The starting design is a 63-residue minibinder with two helices, modelled against an MHC class I-like antigen recognition-like domain-containing protein from Sparus aurata. All structures and binding effects described here are computed predictions, not experimental findings.

Target sequence: MKHFTTASTGILNLPEVVVTLEVDELLVVSCDSNKRVEIKQDWAKKFLIDRPEWLEWYRQQCLHLSPIFKAFTYILMSLYNQSGDVHVVQRLNGCEWDDETGEVKGFARFGYDGEDLLEWDPNTFTWIALRPEAVTAKQIWDADKVMIEFSKFSFTQHYLDALKNYVDYWRSFLLRTGRIT

Starting design: ISPKTALAYAELASFWKQLSLLAEMVAKLKDGEVKERLEEIAKNAAKKSNELTGKVEEYLAEQ

Modelled complex:
Amino acid sequence: MKHFTTASTGILNLPEVVVTLEVDELLVVSCDSNKRVEIKQDWAKKFLIDRPEWLEWYRQQCLHLSPIFKAFTYILMSLYNQSGDVHVVQRLNGCEWDDETGEVKGFARFGYDGEDLLEWDPNTFTWIALRPEAVTAKQIWDADKVMIEFSKFSFTQHYLDALKNYVDYWRSFLLRTGRIT
Amino acid sequence: ISPKTALAYAELASFWKQLSLLAEMVAKLKDGEVKERLEEIAKNAAKKSNELTGKVEEYLAEQ
């Protein structure tokens, strides 16, 4: 399961912020800074209609991530003494479930203009500054003990719970269509 | 509110707080209008963080 957030400046006919959810590289849900939430798969529509709390969770992410990432873009442009032009801020976060071992591994990355800045270390529960200018952000994020504990919870419980439920729905769909037994 | 919504508020409150702190730190390196905008971003982000934290606290008090 992967959540992508992309914020950009100056690209015509594109929303400034787009958030997507992918499961096994299949686009399931998307939303943008126009606050439109689109469910891209028919089986996911039924799943989310039956689970309004997960749809509301995703709606809240979209509502708040838009202004958050607009502000991140401005902060980064200011930090690099940049102005005008197109700039892109990207966040990837999610989990991978190894169904052979039962292991779950959370991941997150932040990037700016195609360069990775920060990466979550799921083994130490800390951020890795991948560039010198990201060290201040790493220090701020590592010092937020509340966020570290919620990141542990989110990566190990929330995302795993969501992934297992999507897999169960997908399997039930295949069983109903006779594609597996 | 639901447990999933409370989780969203907690995560987003933390993102707003991290944004506020970062904006404050970068503002110290700037001057003029850029500094003022970064200080405004920090203030607004802190306000949003506090609002969402309050919603999480309300949820936890009811559990």
């Amino acid at each position: 399961m992967k959540h992508f957030t992309t914020a950009s400046t100056g690209i015509l006919n594109l929303p400034e912020v787009v958030v997507t959810l992918e499961v096994d590289e299949l686009l399931v849900v998307s939303c943008d800074s126009n606050k439109r939430v689109e469910i891209k798969q028919d089986w996911a529509k039924k799943f989310l209609i039956d689970r309004p709390e997960w749809l509301e969770w995703y709606r809240q992410q979209c509502l708040h991530l838009s202004p958050i990432f607009k502000a991140f873009t401005y902060i980064l442009m200011s930090l690099y003494n940049q102005s005008g032009d197109v700039h892109v801020v990207q966040r990837l976060n999610g989990c991978e479930w190894d169904d052979e071992t039962g292991e779950v591994k959370g991941f997150a990355r932040f990037g700016y203009d195609g360069e990775d800045l920060l990466e979550w270390d799921p083994n130490t529960f800390t951020w890795i500054a991948l560039r010198p200018e990201a060290v201040t952000a790493k220090q701020i994020w590592d010092a937020d003990k509340v966020m570290i504990e919620f990141s542990k919870f989110s990566f190990t419980q929330h995302y795993l719970d969501a992934l297992k439920n999507y897999v169960d729905y997908w399997r039930s769909f295949l069983l109903r269509t006779g594609r597996i037994t | 509110i639901s447990p999933k919504t409370a989780l969203a508020y907690a995560e987003l409150a933390s993102f707003w707080k991290q944004l506020s702190l970062l904006a404050e730190m970068v503002a110290k390196l700037k001057d003029g209008e850029v500094k003022e905008r970064l200080e405004e971003i920090a203030k607004n982000a802190a306000k949003k963080s506090n609002e969402l934290t309050g919603k999480v606290e309300e949820y936890l008090a009811e559990q």

The binder's first helix makes most of the contacts, lying between two helical stretches of the target, roughly E53 to L79 and T136 to F150. Binder F15 reaches toward R91 on a target strand, while L19 and L22 meet target F72 and I75. The connecting loop hydrogen-bonds to target S78 and N81, and the second helix leans on target Y74. Every substitution is in the binder, and each variant is built on, and compared with, the best design so far.

## Variant 1: position 16

With W16->F, predicted affinity falls. Binder W16 hydrogen-bonds to target H64 and rests against P67 and I68. Phenylalanine is smaller and has no ring NH to donate that bond, which may explain the drop, although the variant's placement is too uncertain to tell. The starting design stays.

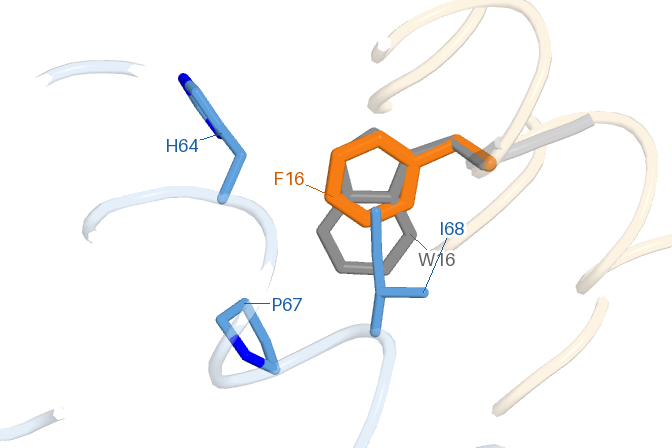
W16->F near target H64, P67 and I68, with the old side chain gray, the new one orange and target residues blue. In every panel, a dashed line is a polar contact in that particular model; a bond that most other predictions lack is treated as absent in the text.

## Variant 2: positions 10 and 52

A10->V + L52->G is disfavored by the calculation and is dropped. Binder A10 touches target F150, and L52 touches target H64. No reliable binding arrangement emerges for the variant. Glycine removes a side chain and tends to destabilize helices, making it a plausible culprit, but the two effects cannot be separated.

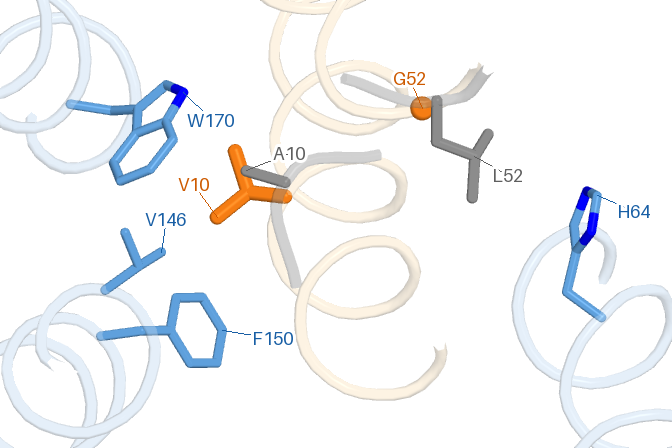
A10->V + L52->G with target H64, V146, F150 and W170.

## Variant 3: positions 3, 4, 12 and 16

P3->Y + K4->L + L12->F + W16->F is predicted to improve binding, and all four substitutions carry forward. Binder Y3 reaches target F153, where proline made no lasting contact. L4 gives up the lysine's salt bridge to target D161 and its contacts with E53 and W54. F12 keeps target Q61 and L65, trading Q60 and H64 for I68, while F16 retains only I68.

Elsewhere, binder E11 gains a hydrogen bond to target Y159 and F15 meets F72, while some contacts of binder residues 7 to 9 disappear. Added aromatic packing may drive the gain, but no single substitution can take credit. W16->F was unfavorable alone, so it may simply be carried by the others.

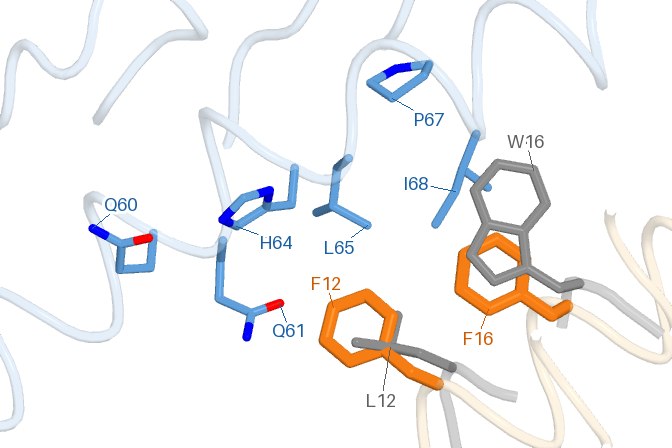
L12->F and W16->F with target Q60, Q61, H64, L65, P67 and I68.

## Variant 4: position 23

On making A23->V, computed binding goes down sharply, so alanine stays. Binder A23 lies against target I75, and the valine variant cannot be placed with confidence. A likely inference is that the helices approach too closely here to accommodate a branched side chain.

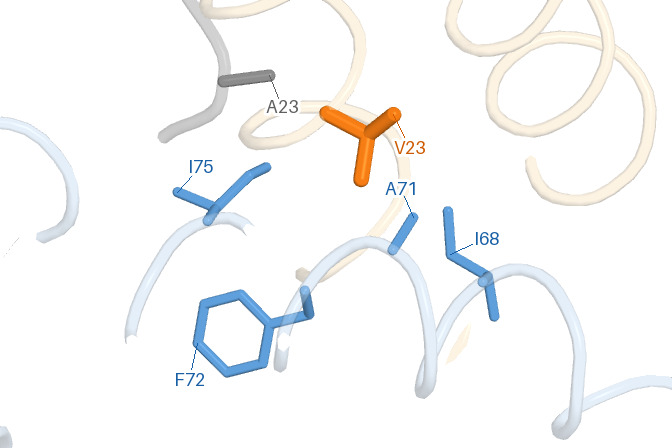
A23->V with target I68, A71, F72 and I75.

## Variant 5: positions 12, 29, 30 and 38

For F12->V + L29->E + K30->A + L38->K, predicted affinity decreases greatly, and the set is discarded. Binder V12 touches only target H64, whereas phenylalanine covered Q61, L65 and I68. E29 loses the leucine's slight contact with target L79, and A30 loses the lysine's hydrogen bonds to the target's S78 backbone and N81. K38 keeps target I75 but lets go of Y74 and S78. Hydrophobic packing and polar anchoring shrink together, and either could account for the decline.

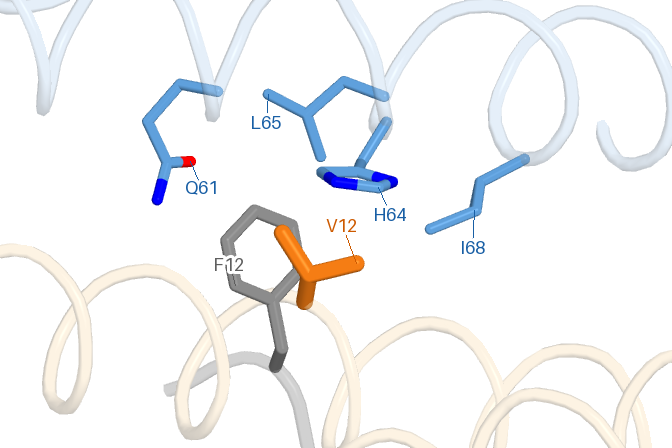
F12->V with target Q61, H64, L65 and I68.

## Variant 6: position 23

A23->W is predicted to impair binding severely and is not kept. The largest side chain replaces a methyl group facing target I75, and the model finds no dependable way to seat the binder. Together with the valine result, this suggests that extra hydrophobic surface is no help where there is no room for it.

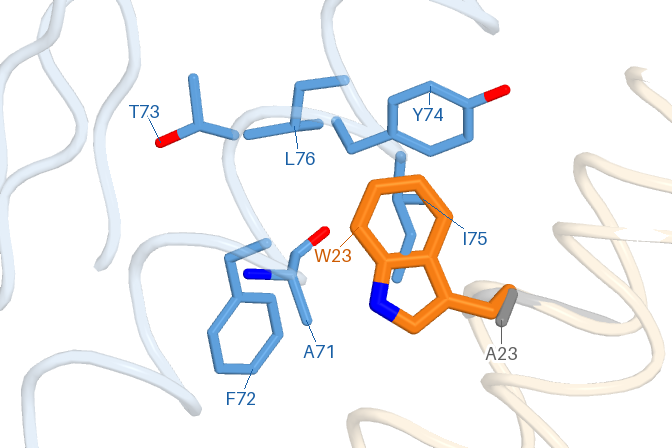
A23->W laid onto the earlier design's pose, with target A71, F72, Y74 and I75.

## Variant 7: positions 15 and 34

With F15->R + V34->T, predicted affinity falls steeply, and neither is retained. Binder F15 sits among target L65, I68, F69, F72 and R91, whereas V34 only grazes Y74 and S78. The variant's position is uncertain. Arginine is the likelier cause, since it would put a positive charge in a largely hydrophobic pocket beside another arginine, but the pair does not isolate it.

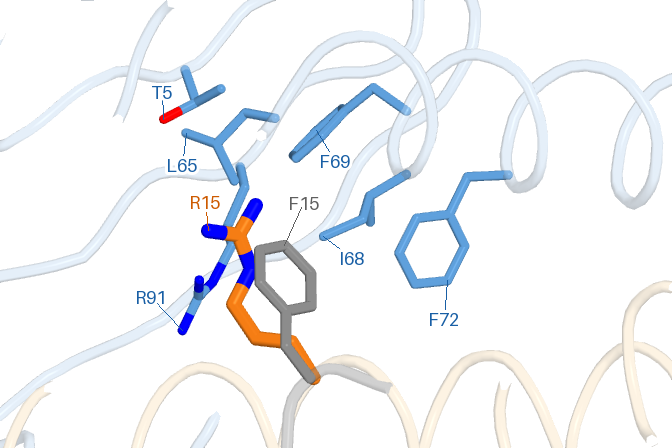
F15->R laid onto the earlier design's pose, with target L65, I68, F69, F72 and R91.

## Variant 8: position 3

The calculation strongly disfavors Y3->D, so tyrosine remains. The binder's ring lies against target F153, while aspartate makes no persistent contact. Lost aromatic packing probably contributes, and the new negative charge may also be repelled by nearby target D161.

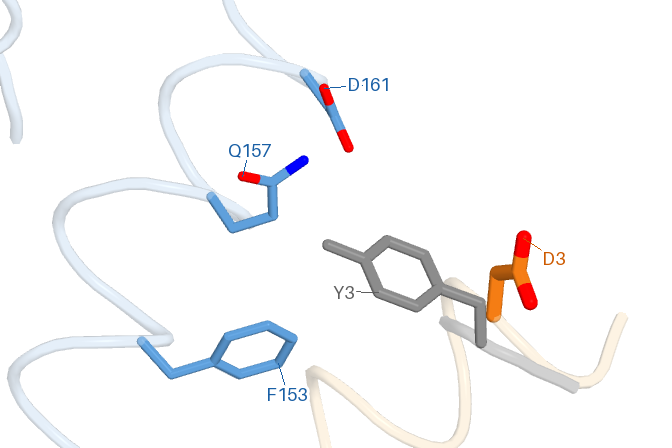
Y3->D with target F153, Q157 and D161.

## Variant 9: position 10

With A10->I, predicted affinity rises, and this becomes the best design so far. Both side chains touch target F150, but isoleucine offers the ring more nonpolar surface. Binder F15 also gains a contact with target F110, hinting at a small adjustment in how the helix sits. Valine at position 10 was tested only alongside L52->G, so variant 2 does not show that a larger residue is unwelcome here.

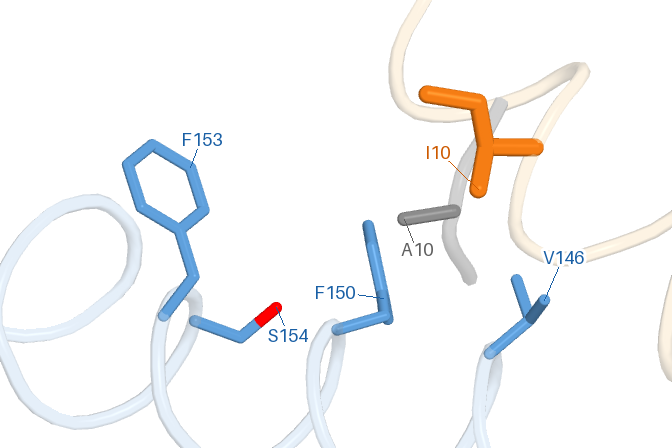
A10->I with target V146, F150, F153 and S154.

## Variant 10: positions 4, 12, 15 and 23

Computed binding goes down a long way with L4->Y + F12->M + F15->Y + A23->E, and all four are dropped. Beforehand, binder L4 has come to rest against target E53, W54 and W57; F12 covers Q61, H64, L65 and I68; F15 meets I68, F69 and F110; and A23 faces I75. The variant yields no trustworthy arrangement. Glutamate would crowd position 23, and tyrosine would bring a hydroxyl into the hydrophobic pocket at position 15, though neither can be singled out.

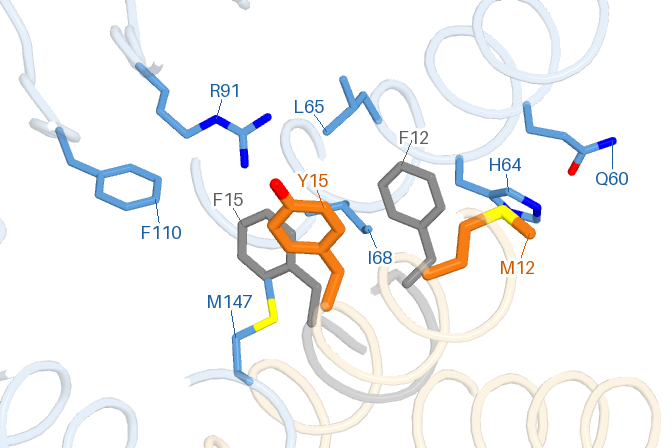
F15->Y and F12->M laid onto the earlier design's pose, with target H64, L65, I68, R91 and F110.

## Variant 11: positions 18 and 34

Q18->D + V34->D lowers predicted affinity and is set aside. Binder Q18 lies against target I140 and W141, and V34 brushes Y74 and S78. Neither aspartate holds a steady contact, and the whole binder shifts. A short, charged side chain may be a poor replacement for glutamine against that nonpolar surface, but the movement makes local explanations tentative.

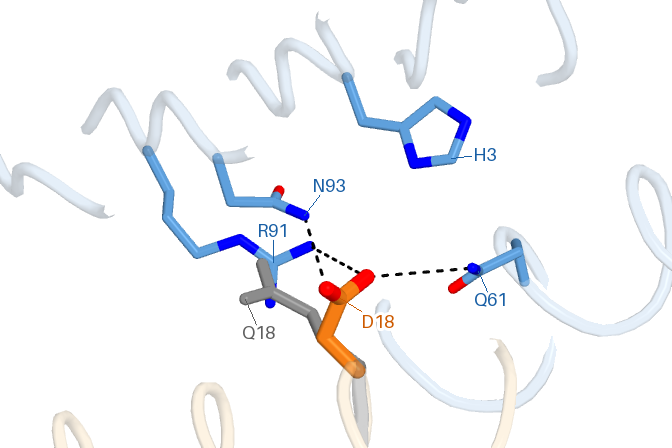
Q18->D with the old binder laid onto the new pose, showing target H3, Q61, R91 and N93.

## Variant 12: positions 7 and 11

Under L7->F + E11->Q, predicted affinity decreases, so the pair is not adopted. Binder F7 keeps target F153 and adds W57, S154 and H158, but leaves F150. Q11 loses the glutamate's hydrogen bond to target Q61 and its contact with F150, only skimming W57 and Y159. Binder F15 also loses target F69 and F110. The wider reach at position 7 apparently does not make up for a looser fit elsewhere.

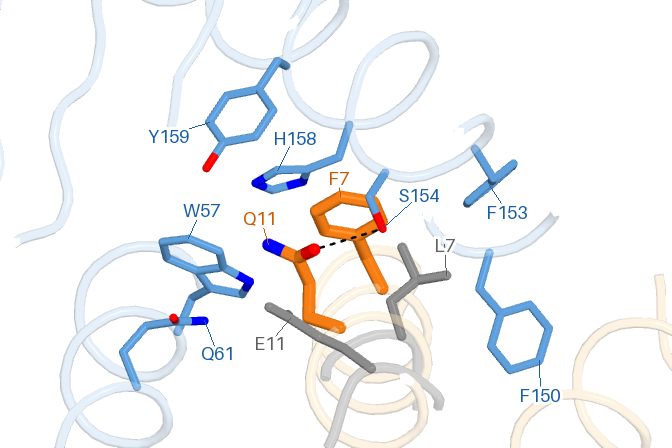
L7->F + E11->Q with target W57, Q61, F150, F153, H158 and Y159.

## Variant 13: positions 16 and 37

F16->W + R37->Y is favored by the calculation, and both carry forward. The restored binder W16 spans target P67 as well as I68, while Y37 takes over the arginine's contact with target Y74. Binder Y9, F12 and I41 gain contacts with target H64, Q60 and I75, respectively. A benefit from tryptophan would agree with variant 1, although its original hydrogen bond does not reappear and Y37 may contribute too.

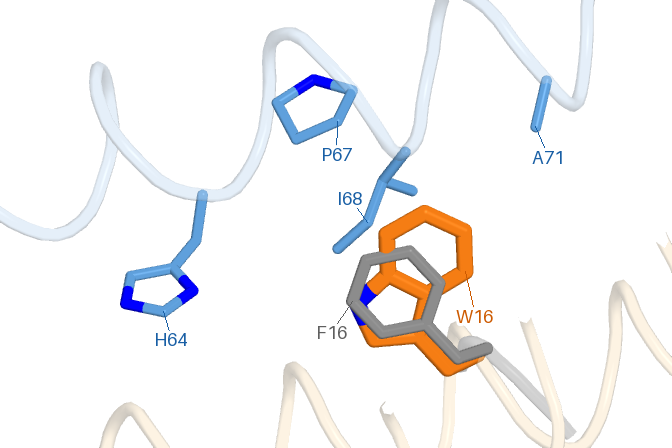
F16->W with target H64, P67, I68 and A71.

## Variant 14: positions 16 and 34

With W16->F + V34->D, computed binding goes down, leaving the best design so far unchanged. Binder F16 still touches target P67 and I68, and D34 forms hydrogen bonds to Y74 and S78. Binder A8 and L52 gain contacts, but Y9, F12 and F15 lose target H64, Q60 and F72, respectively. The result again fits a preference for tryptophan, and the new hydrogen bonds may not repay the cost of stripping water from aspartate.

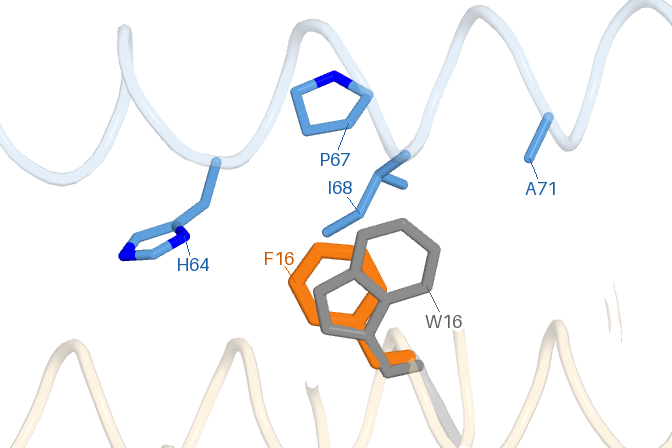
W16->F with target H64, P67, I68 and A71.

## Variant 15: position 5

T5->M is predicted to impair binding, and threonine is kept. Binder T5 touches target Q60, while methionine reaches E56 and W57 as well. The contacts do not explain this outcome: touching more of the target does not guarantee a better prediction.

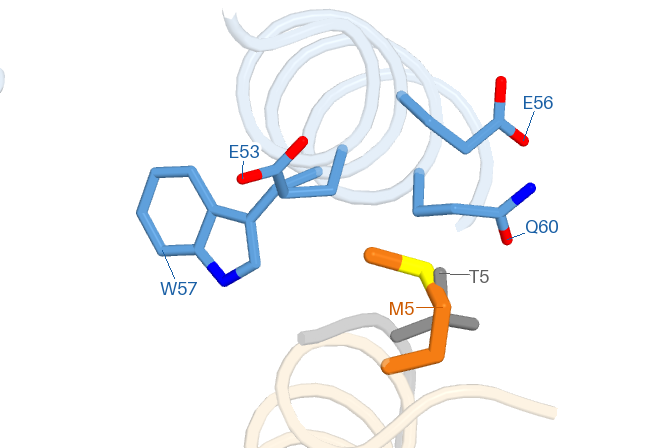
T5->M with target E53, E56, W57 and Q60.

## The resulting design

The best design overall is variant 13: ISYLTALAYIEFASFWKQLSLLAEMVAKLKDGEVKEYLEEIAKNAAKKSNELTGKVEEYLAEQ

It differs from the start by P3->Y + K4->L + A10->I + L12->F + R37->Y. Its predicted binding is far better, and its interface is modelled with confidence.

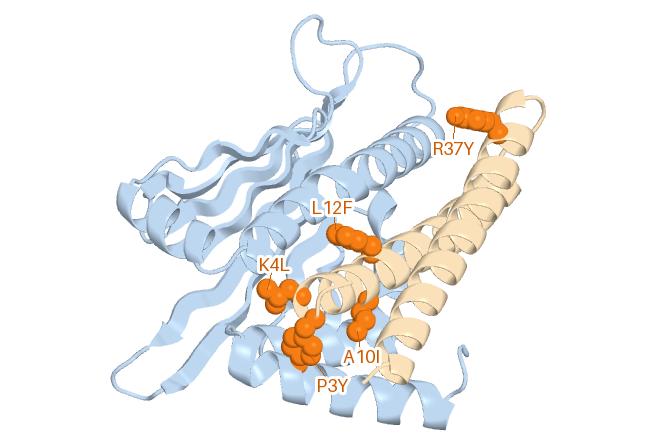
The whole final complex, with the target pale blue, the binder pale orange and side chains that differ from the start as orange spheres.

## What this target wants

The predictions favor a binder helix with a broad hydrophobic face. Binder F12, F15, W16 and L19 surround target I68, with F15 reaching F69, F72, F110 and W141, and L22 bridging I75 and the stretch around I140. Single substitutions support tryptophan over phenylalanine at 16, isoleucine over alanine at 10, and a small alanine at 23. They also favor tyrosine over aspartate at 3, although Y3 has no steady contact in the final model.

Polar binder residues have specific partners in that model: E11 forms a salt bridge with target R91, Q18 hydrogen-bonds to D144, and K30 to S78 and N81. Binder Y37, L38 and I41 cover target Y74. Evidence for these residues, and for F12 and F15, comes from contacts and combined substitutions, so it is less direct.

Above all, the calculations argue against bulk at 23 and aspartate at 3. More tentatively, they discourage charged or polar groups at 15, smaller side chains at 12, and aspartate at 18 or 34.